Engineer: This site mixes charged side chains, many of them arginines, with aromatic rings and methionines, so a binder has to cover oily surface without stranding charges. Our binder is a nanobody, numbered sequentially, and the target is a Sphingobium AraC family transcriptional regulator, possibly just one domain.

Target: MTDTPTLSEVADKLHIAQRTLIRRLGRLGTTYQEITDRFLFCRAREMLENDQLAIKEIAAAIGFDDPANFGKAFKRWCGMSPGSYRKQRQDMGGTGPALSAETH

Starting nanobody: QVQLVETGGGLVQAGGSLRLSCATSGFIDDLDRVGWYRQAPGKERELVASIPDERLILYADSVKGRFTISRDNAKNTISLEMNSLKPDDTAVYYCNIKRMFRGGENNWGQGTQVTVSS

This is the structural model for those sequences.
């Protein structure tokens, strides 16, 4: 179960209209979706450090009904799949060893 | 649009070292993906090194152990330290920032030439 509130819920707690919140975030150069995506990416990264959690369990925990959609989102955010990210982190032991790069 | 300016290229003998620097005109977010790419004449642009986020660093196989990428977001700088240079490292080197947001905006510098002679 994700803890991320909806835009509507946030606007209600701030006692402003949704369109006002959208406009204010736009003036700051961001959107509510970008803020939530940043939160989800960071939470996914933390959960990936626990090798007892399957990728599908992480996807469900951060609110993705379909693990394939989580994989695509994570790759869009970071440039690699969640499984590859986990493997690279484990190989580093918390430091940055040299890794093979993919051709663009 | 952020502007990227590479410096530090030049002519060096094989076995030598160079340090490339990339100054950015705009703020670099911790989650933005930064990297260095290179393109030799007649070849496609290839990844040299990347920092996909603050927790991971990637290198091309051909440069592992010889090159070191770093970023200093407070100074808006991305660097590439190149040691034990080989003639095959000769290329134009490009700095790159790919935004996590804003539609995945992808920004490139103009490039700096690195030439490694025998």
């Amino acid at each position: 179960m994700t803890d991320t509130p909806t835009l509507s819920e946030v606007a209600d707690k701030l006692h402003i209209a949704q369109r006002t919140l959208i406009r204010r975030l736009g003036r700051l150069g961001t959107t509510y979706q970008e803020i939530t995506d940043r939160f989800l990416f960071c939470r996914a990264r933390e959960m990936l450090e626990n090798d007892q959690l399957a990728i599908k369990e992480i996807a469900a925990a951060i609110g993705f009904d379909d693990p394939a959609n989580f994989g695509k989102a994570f790759k869009r955010w970071c440039g690699m799949s969640p499984g590859s990210y986990r493997k690279q982190r484990q190989d580093m032991g918390g430091t940055g060893p040299a890794l093979s790069a993919e051709t663009h | 649009q952020v502007q990227l300016v590479e410096t530090g290229g030049g002519l060096v003998q094989a076995g030598g070292s160079l340090r490339l620097s990339c100054a950015t005109s705009g703020f670099i977010d911790d989650l933005d993906r930064v990297g260095w790419y290179r393109q030799a004449p007649g070849k496609e642009r290839e990844l040299v090194a990347s920092i996909p986020d603050e927790r991971l660093i990637l290198y091309a196989d051909s440069v592992k152990g010889r090159f070191t990428i770093s970023r200093d977001n407070a100074k808006n700088t991305i660097s590439l330290e190149m040691n034990s240079l080989k003639p095959d490292d000769t290329a134009v080197y490009y700095c790159n920032i790919k935004r996590m947001f804003r539609g995945g905006e992808n920004n490139w510098g103009q490039g700096t030439q690195v030439t490694v002679s025998s």

Analyst: All structures and binding changes here are a model's predictions, not measurements. Each round edits the incumbent, the best nanobody so far.

Engineer: Assuming M100F were built, in CDR3, would it beat the starting design?

Analyst: Probably not; they'd be even. Methionine packs against the target's F41 and W77. Phenylalanine keeps both and reaches D37 and R38, but the wider coverage brings no predicted gain.

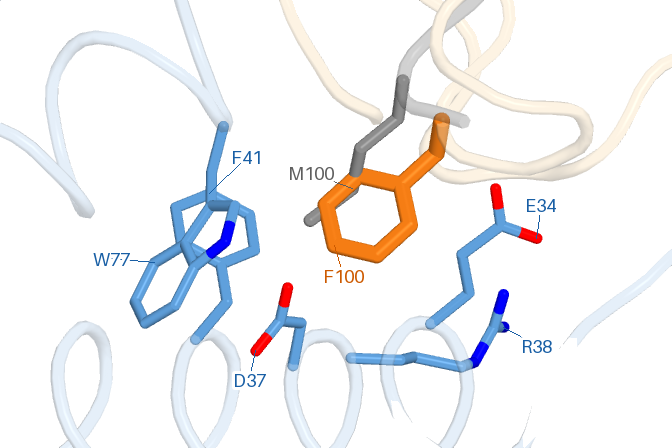
M100F near target F41 and W77, with the old side chain gray, the new one orange and target residues blue. Throughout, dashed lines are the polar contacts of just the one model drawn; some don't hold up in repeat predictions, and the text doesn't count them.

Engineer: Which way does affinity move with L31I in CDR1 plus D53E in CDR2?

Analyst: Sharply downward, by prediction. L31 rests on the target's R38 and F41, while D53 forms a salt bridge with R45 and a hydrogen bond to Y85. The variant has no reliable placement. Both edits preserve chemical class, so geometry may matter, but their effects can't be separated.

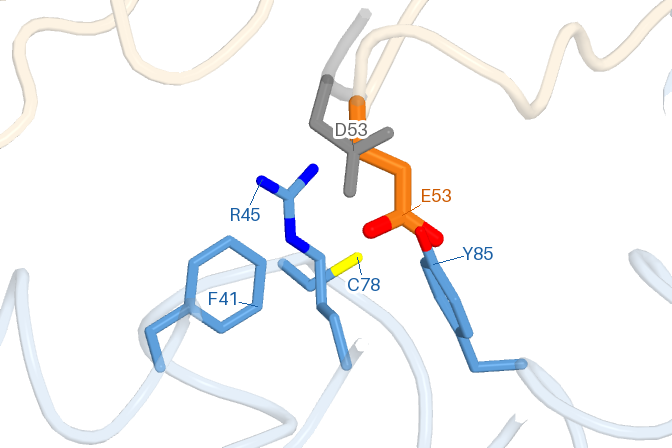
D53E overlaid on the incumbent's pose, near target R45 and Y85.

Engineer: How would binding shift with Y59W in CDR2?

Analyst: It would probably not shift. Either ring only grazes the target's A98, so extra aromatic surface seems to have little to cover.

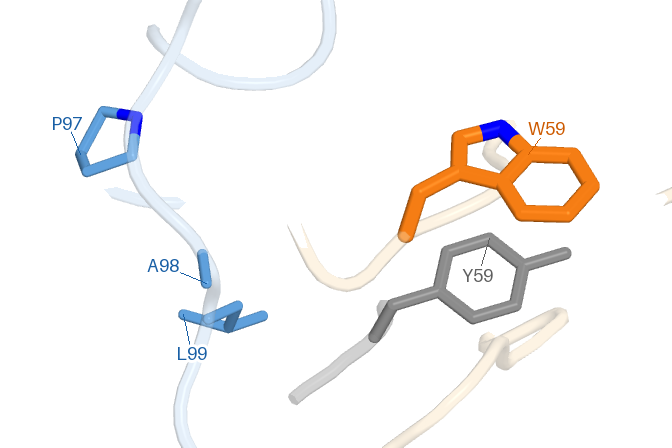
Y59W beside target P97, A98 and L99.

Engineer: Does D53N give better affinity than the incumbent has?

Analyst: No, far poorer predicted affinity, with no dependable pose. Asparagine is about aspartate's size and can still hydrogen bond, but it is neutral. That points to the salt bridge with the target's R45 as the important loss.

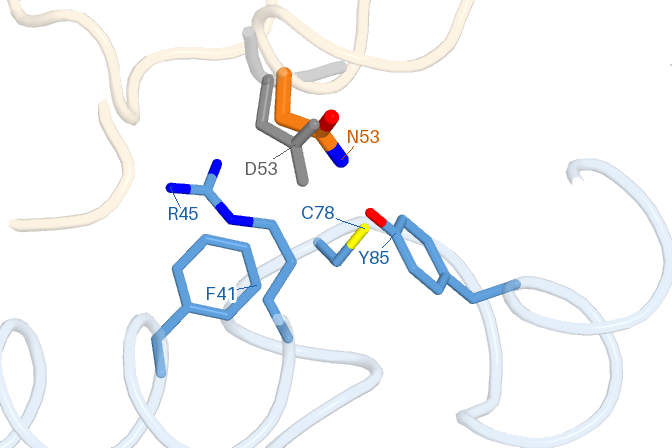
D53N near target F41, R45 and Y85.

Engineer: True or false: Y59L changes binding very little.

Analyst: True, as modelled. The faint touch on the target's A98 disappears and the pose shifts, which suggests the ring contributes little.

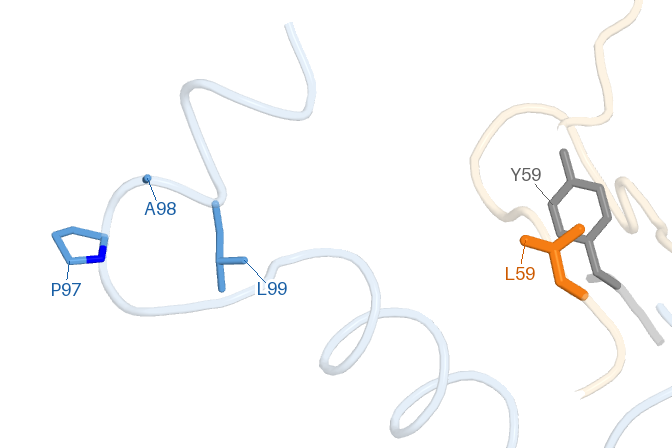
Y59L beside target P97, A98 and L99.

Engineer: If R55L were built, in CDR2, would it beat the incumbent?

Analyst: Probably not; expect a tie. R55 sits near the target's R45, positive against positive. Leucine removes that pairing and, in a shifted pose, keeps the packing on R45 and R89 and the backbone hydrogen bond to R89. Relieving the repulsion is apparently not enough.

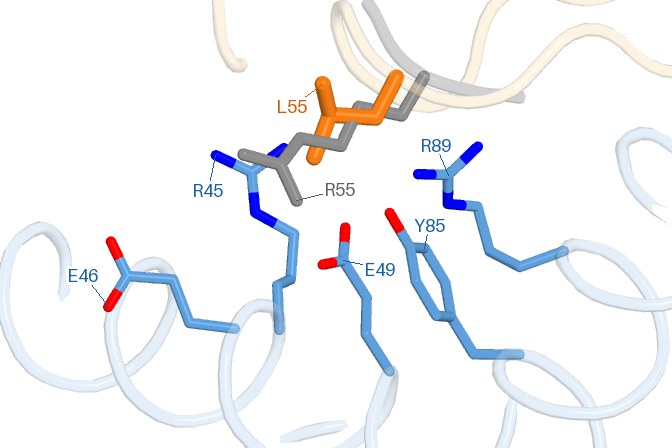
R55L near target R45, Y85 and R89.

Engineer: Where does affinity go with D53I?

Analyst: Steeply downward in the prediction, and the binder finds no convincing position. Isoleucine offers neither a charge for the target's R45 nor a hydrogen bond acceptor for Y85.

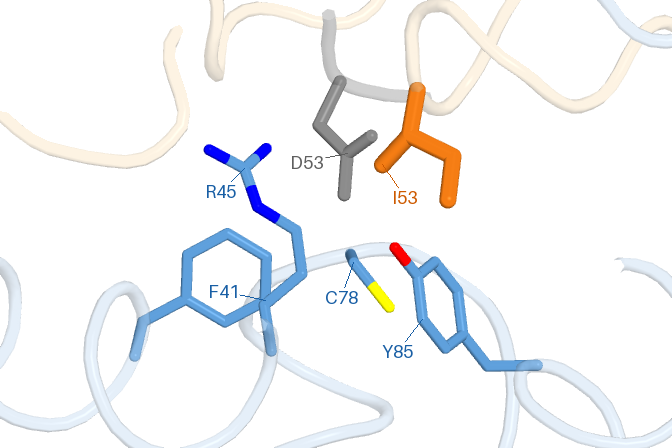
D53I overlaid on the incumbent's pose, near target R45 and Y85.

Engineer: How would binding respond to I51Y with R55I, both in CDR2?

Analyst: It would probably strengthen, and this pair becomes the incumbent. Position 51 has no lasting target contact before or after. As the pose shifts, I55 packs on the target's R89 but loses the backbone hydrogen bond and leaves R45. Leucine also removed the positive charge without benefit, so isoleucine's shape or an indirect effect of Y51 may matter. Neither edit can take sole credit.

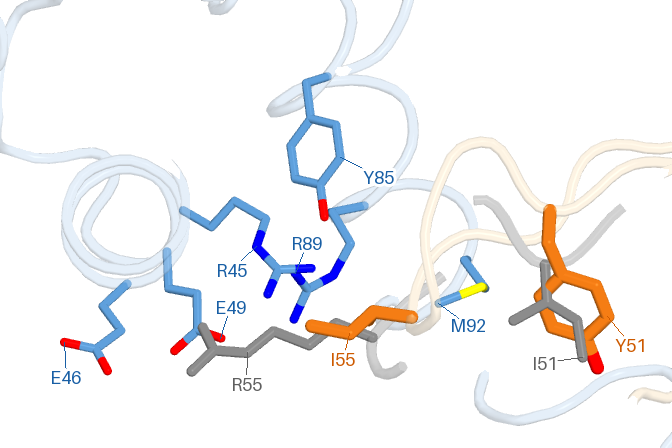
R55I and I51Y, with target R45, Y85, R89 and M92.

Engineer: Does G103H in CDR3 improve on this incumbent?

Analyst: No, predicted affinity is about equal. Neither glycine nor histidine engages the target steadily, so the added ring seems to find no partner.

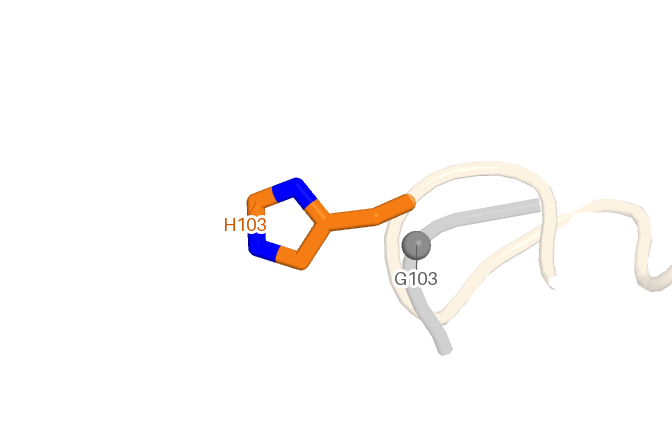
G103H, with no target residue close enough to draw.

Engineer: True or false: L31V makes little difference.

Analyst: False; modelled binding deteriorates badly, and the pose becomes uncertain. Valine is still hydrophobic, but it is shorter and branches next to the backbone. It may be unable to lie against the target's R38 and F41 as leucine does.

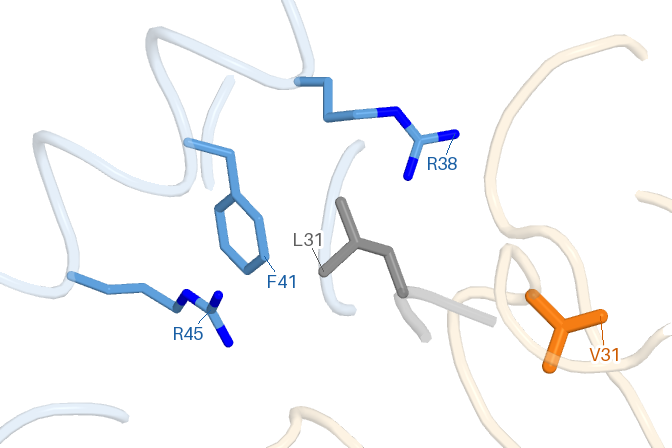
L31V overlaid on the incumbent's pose, near target R38 and F41.

Engineer: Would a D53M variant outdo the incumbent?

Analyst: Probably not; it would fall far short, with no trustworthy pose. D53 now also packs on the target's F41, which methionine might suit, but methionine cannot replace the polar bonds to R45 and Y85.

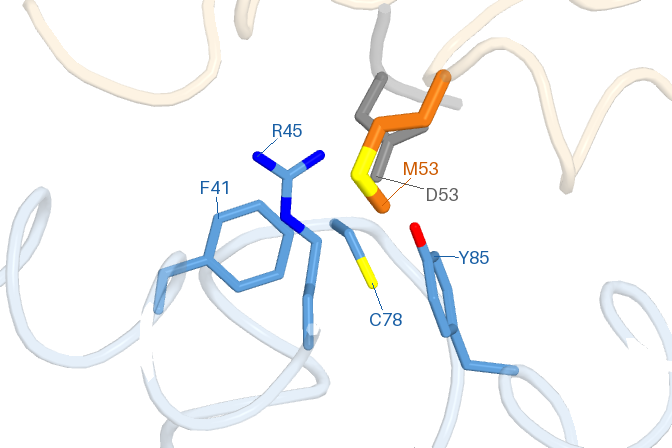
D53M overlaid on the incumbent's pose, near target F41, R45 and Y85.

Engineer: Which direction does affinity take with Y59F plus F101W in CDR3?

Analyst: Far downward, as computed, leaving no settled placement. Y59 has no steady contact, whereas F101 lies against the target's helix at E34, D37 and R38. Since position 59 tolerated earlier edits, the bulkier tryptophan is the likelier cause, though it isn't tested alone.

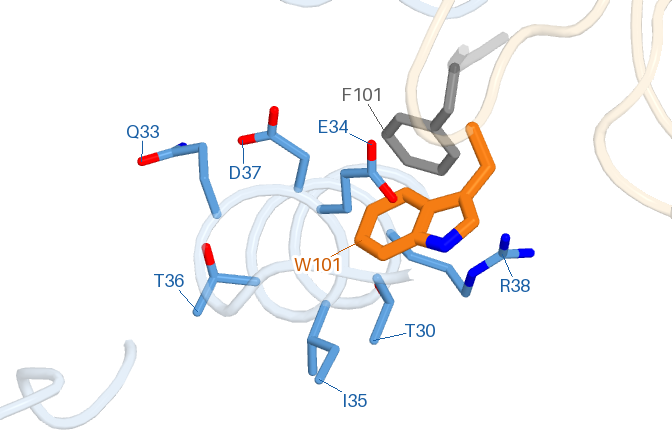
F101W overlaid on the incumbent's pose, near target E34, D37 and R38.

Engineer: What would D53G do to binding?

Analyst: It would likely weaken greatly, without a credible pose. Glycine removes the side chain that holds the target's R45 and Y85. It adds no bulk, so crowding alone is unlikely to explain the losses at this position.

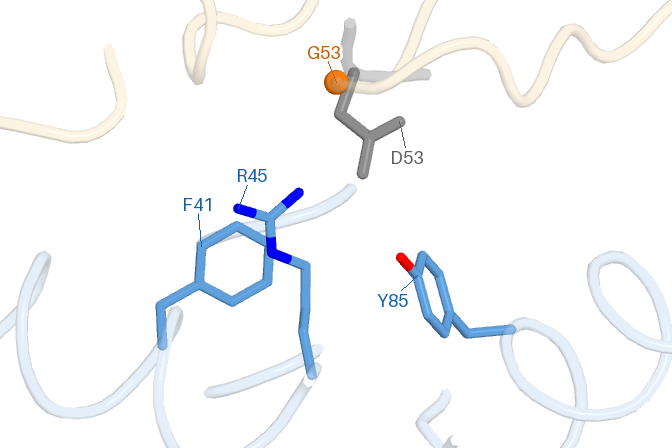
D53G near target F41, R45 and Y85.

Engineer: Does R33Y in CDR1 raise affinity?

Analyst: No, predicted affinity is much poorer, and the placement is unreliable. R33 packs against the target's C78. A rigid ring may fit badly where a flexible chain lies, but that modest contact doesn't explain so large a drop.

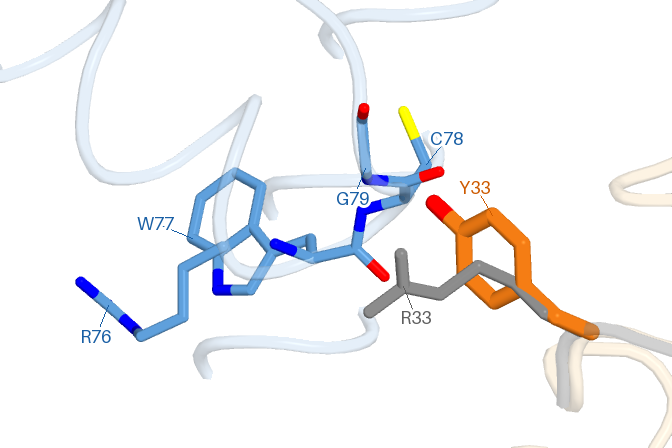
R33Y overlaid on the incumbent's pose, near target W77 and C78.

Engineer: True or false: F101L leaves binding much as it is.

Analyst: False; predicted binding weakens. Leucine keeps the target's E34 and R38 but loses D37, and a backbone hydrogen bond gained between binder R102 and target E34 doesn't compensate. A flat ring probably covers this helix better.

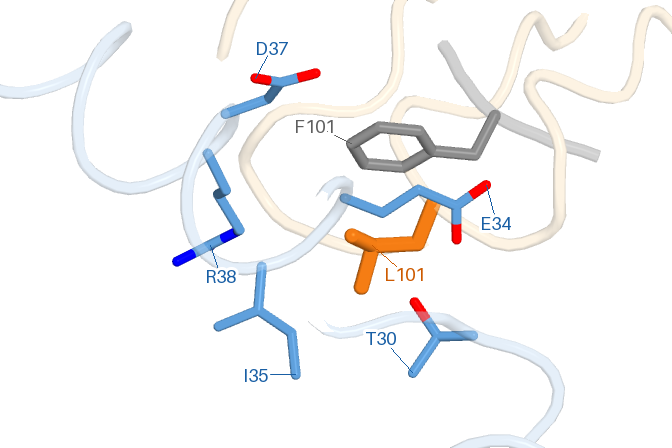
F101L near target E34, D37 and R38.

Engineer: Assuming L31G were built, would it come out ahead?

Analyst: Probably not; it would trail by a long way, with no clear pose. Glycine leaves nothing to pack against the target's R38 and F41, and may loosen CDR1. As with valine, leucine's reach seems to be missed.

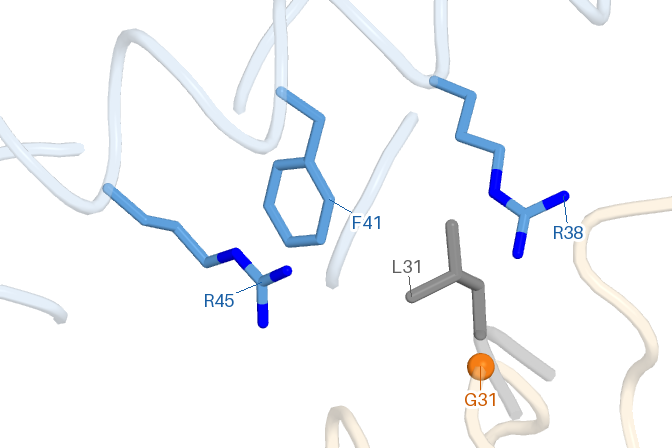
L31G near target R38, F41 and R45.

Engineer: Which way does affinity move with L56Y and I57G in CDR2?

Analyst: Strongly downward in the model, which cannot place the binder with confidence. L56 nestles among the target's M80, Y85, Q88, R89 and M92, and I57 touches M92. Tyrosine could overfill that niche, while glycine removes packing and adds flexibility. Either or both could be responsible.

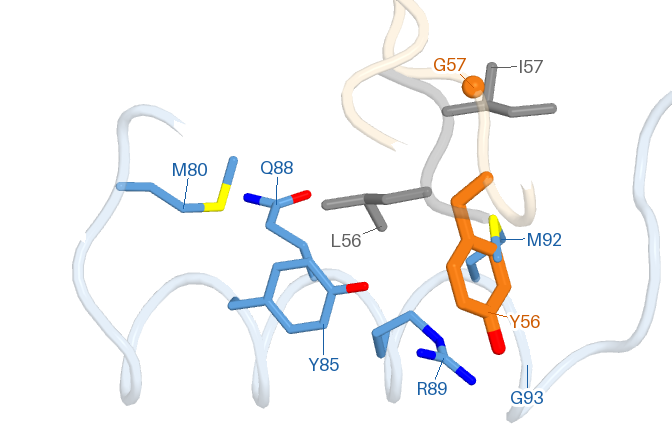
L56Y and I57G overlaid on the incumbent's pose, near target M80, Y85 and M92.

Engineer: How would binding change with L31M and R33L together?

Analyst: It would likely become much weaker, with no firm pose. The pair alters both L31's packing on the target's R38 and F41 and R33's on C78. Each position has already proved sensitive alone, so I can't single one out.

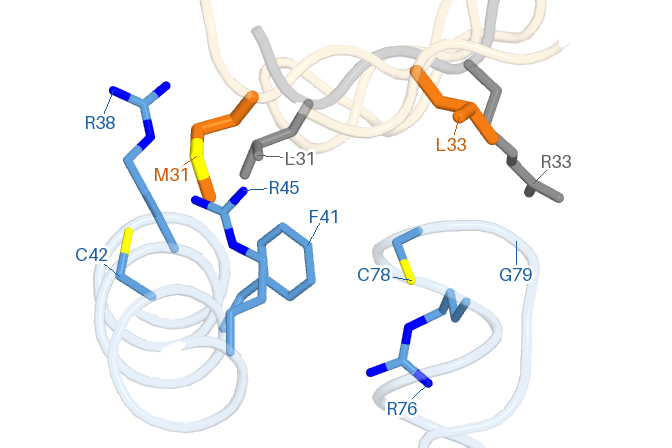
R33L and L31M near target R38, F41 and C78.

Engineer: Does M100P give better affinity than the incumbent has?

Analyst: Yes, far better predicted affinity, and it becomes the incumbent. Proline keeps the target's W77 but gives up F41. The pose shifts, and binder F101 leaves the target's E34 and gains F41 and W77, while binder G103 forms a backbone hydrogen bond to E34. Proline restricts the backbone, so it may shape CDR3 to present F101 to those rings. That would fit the earlier finding that more bulk at 100 gains nothing.

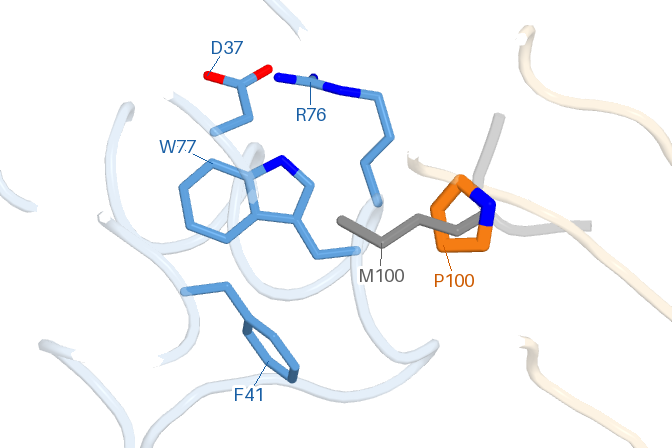
M100P near target D37, F41, R76 and W77.

Engineer: Which design is best overall?

Analyst: The one carrying I51Y, R55I and M100P. It is predicted to bind far better than the start, though confidence in its interface is only moderate.

Final nanobody: QVQLVETGGGLVQAGGSLRLSCATSGFIDDLDRVGWYRQAPGKERELVASYPDEILILYADSVKGRFTISRDNAKNTISLEMNSLKPDDTAVYYCNIKRPFRGGENNWGQGTQVTVSS

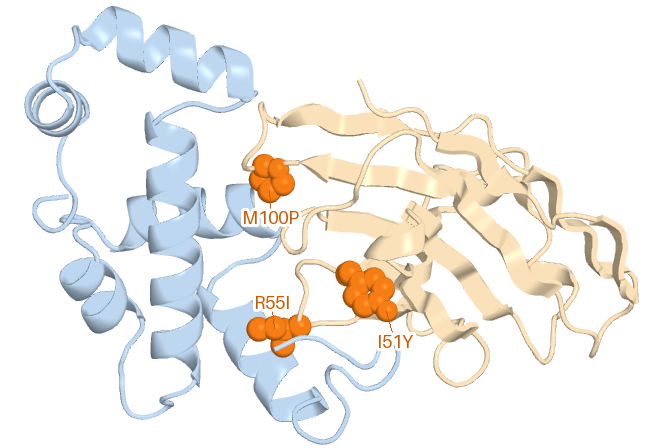
The final complex, with the target pale blue, the binder pale orange and side chains that differ from the start as orange spheres.

Engineer: So what does this target want from a binder?

Analyst: The predictions favor acidic side chains facing its arginines, with closely fitted hydrophobic packing around them. Binder D53 has the strongest support, pairing with the target's R45 and Y85. E54 and D29 also form salt bridges, to target R45 and R38 respectively, but are untested.

For packing, they favor leucine at 31 against target R38 and F41, and proline at 100 beside a phenylalanine at 101 that covers target F41 and W77. Keep R33 against target C78, and keep Y51 and I55 as a pair. L56 looks worth preserving against target M80 and Y85, though it is only edited alongside I57.

Avoid neutralizing 53, shortening 31, putting a ring at 33 or trading the ring at 101 for leucine. The single edits at 59 and 103, where side chains have little to touch, bring no predicted benefit.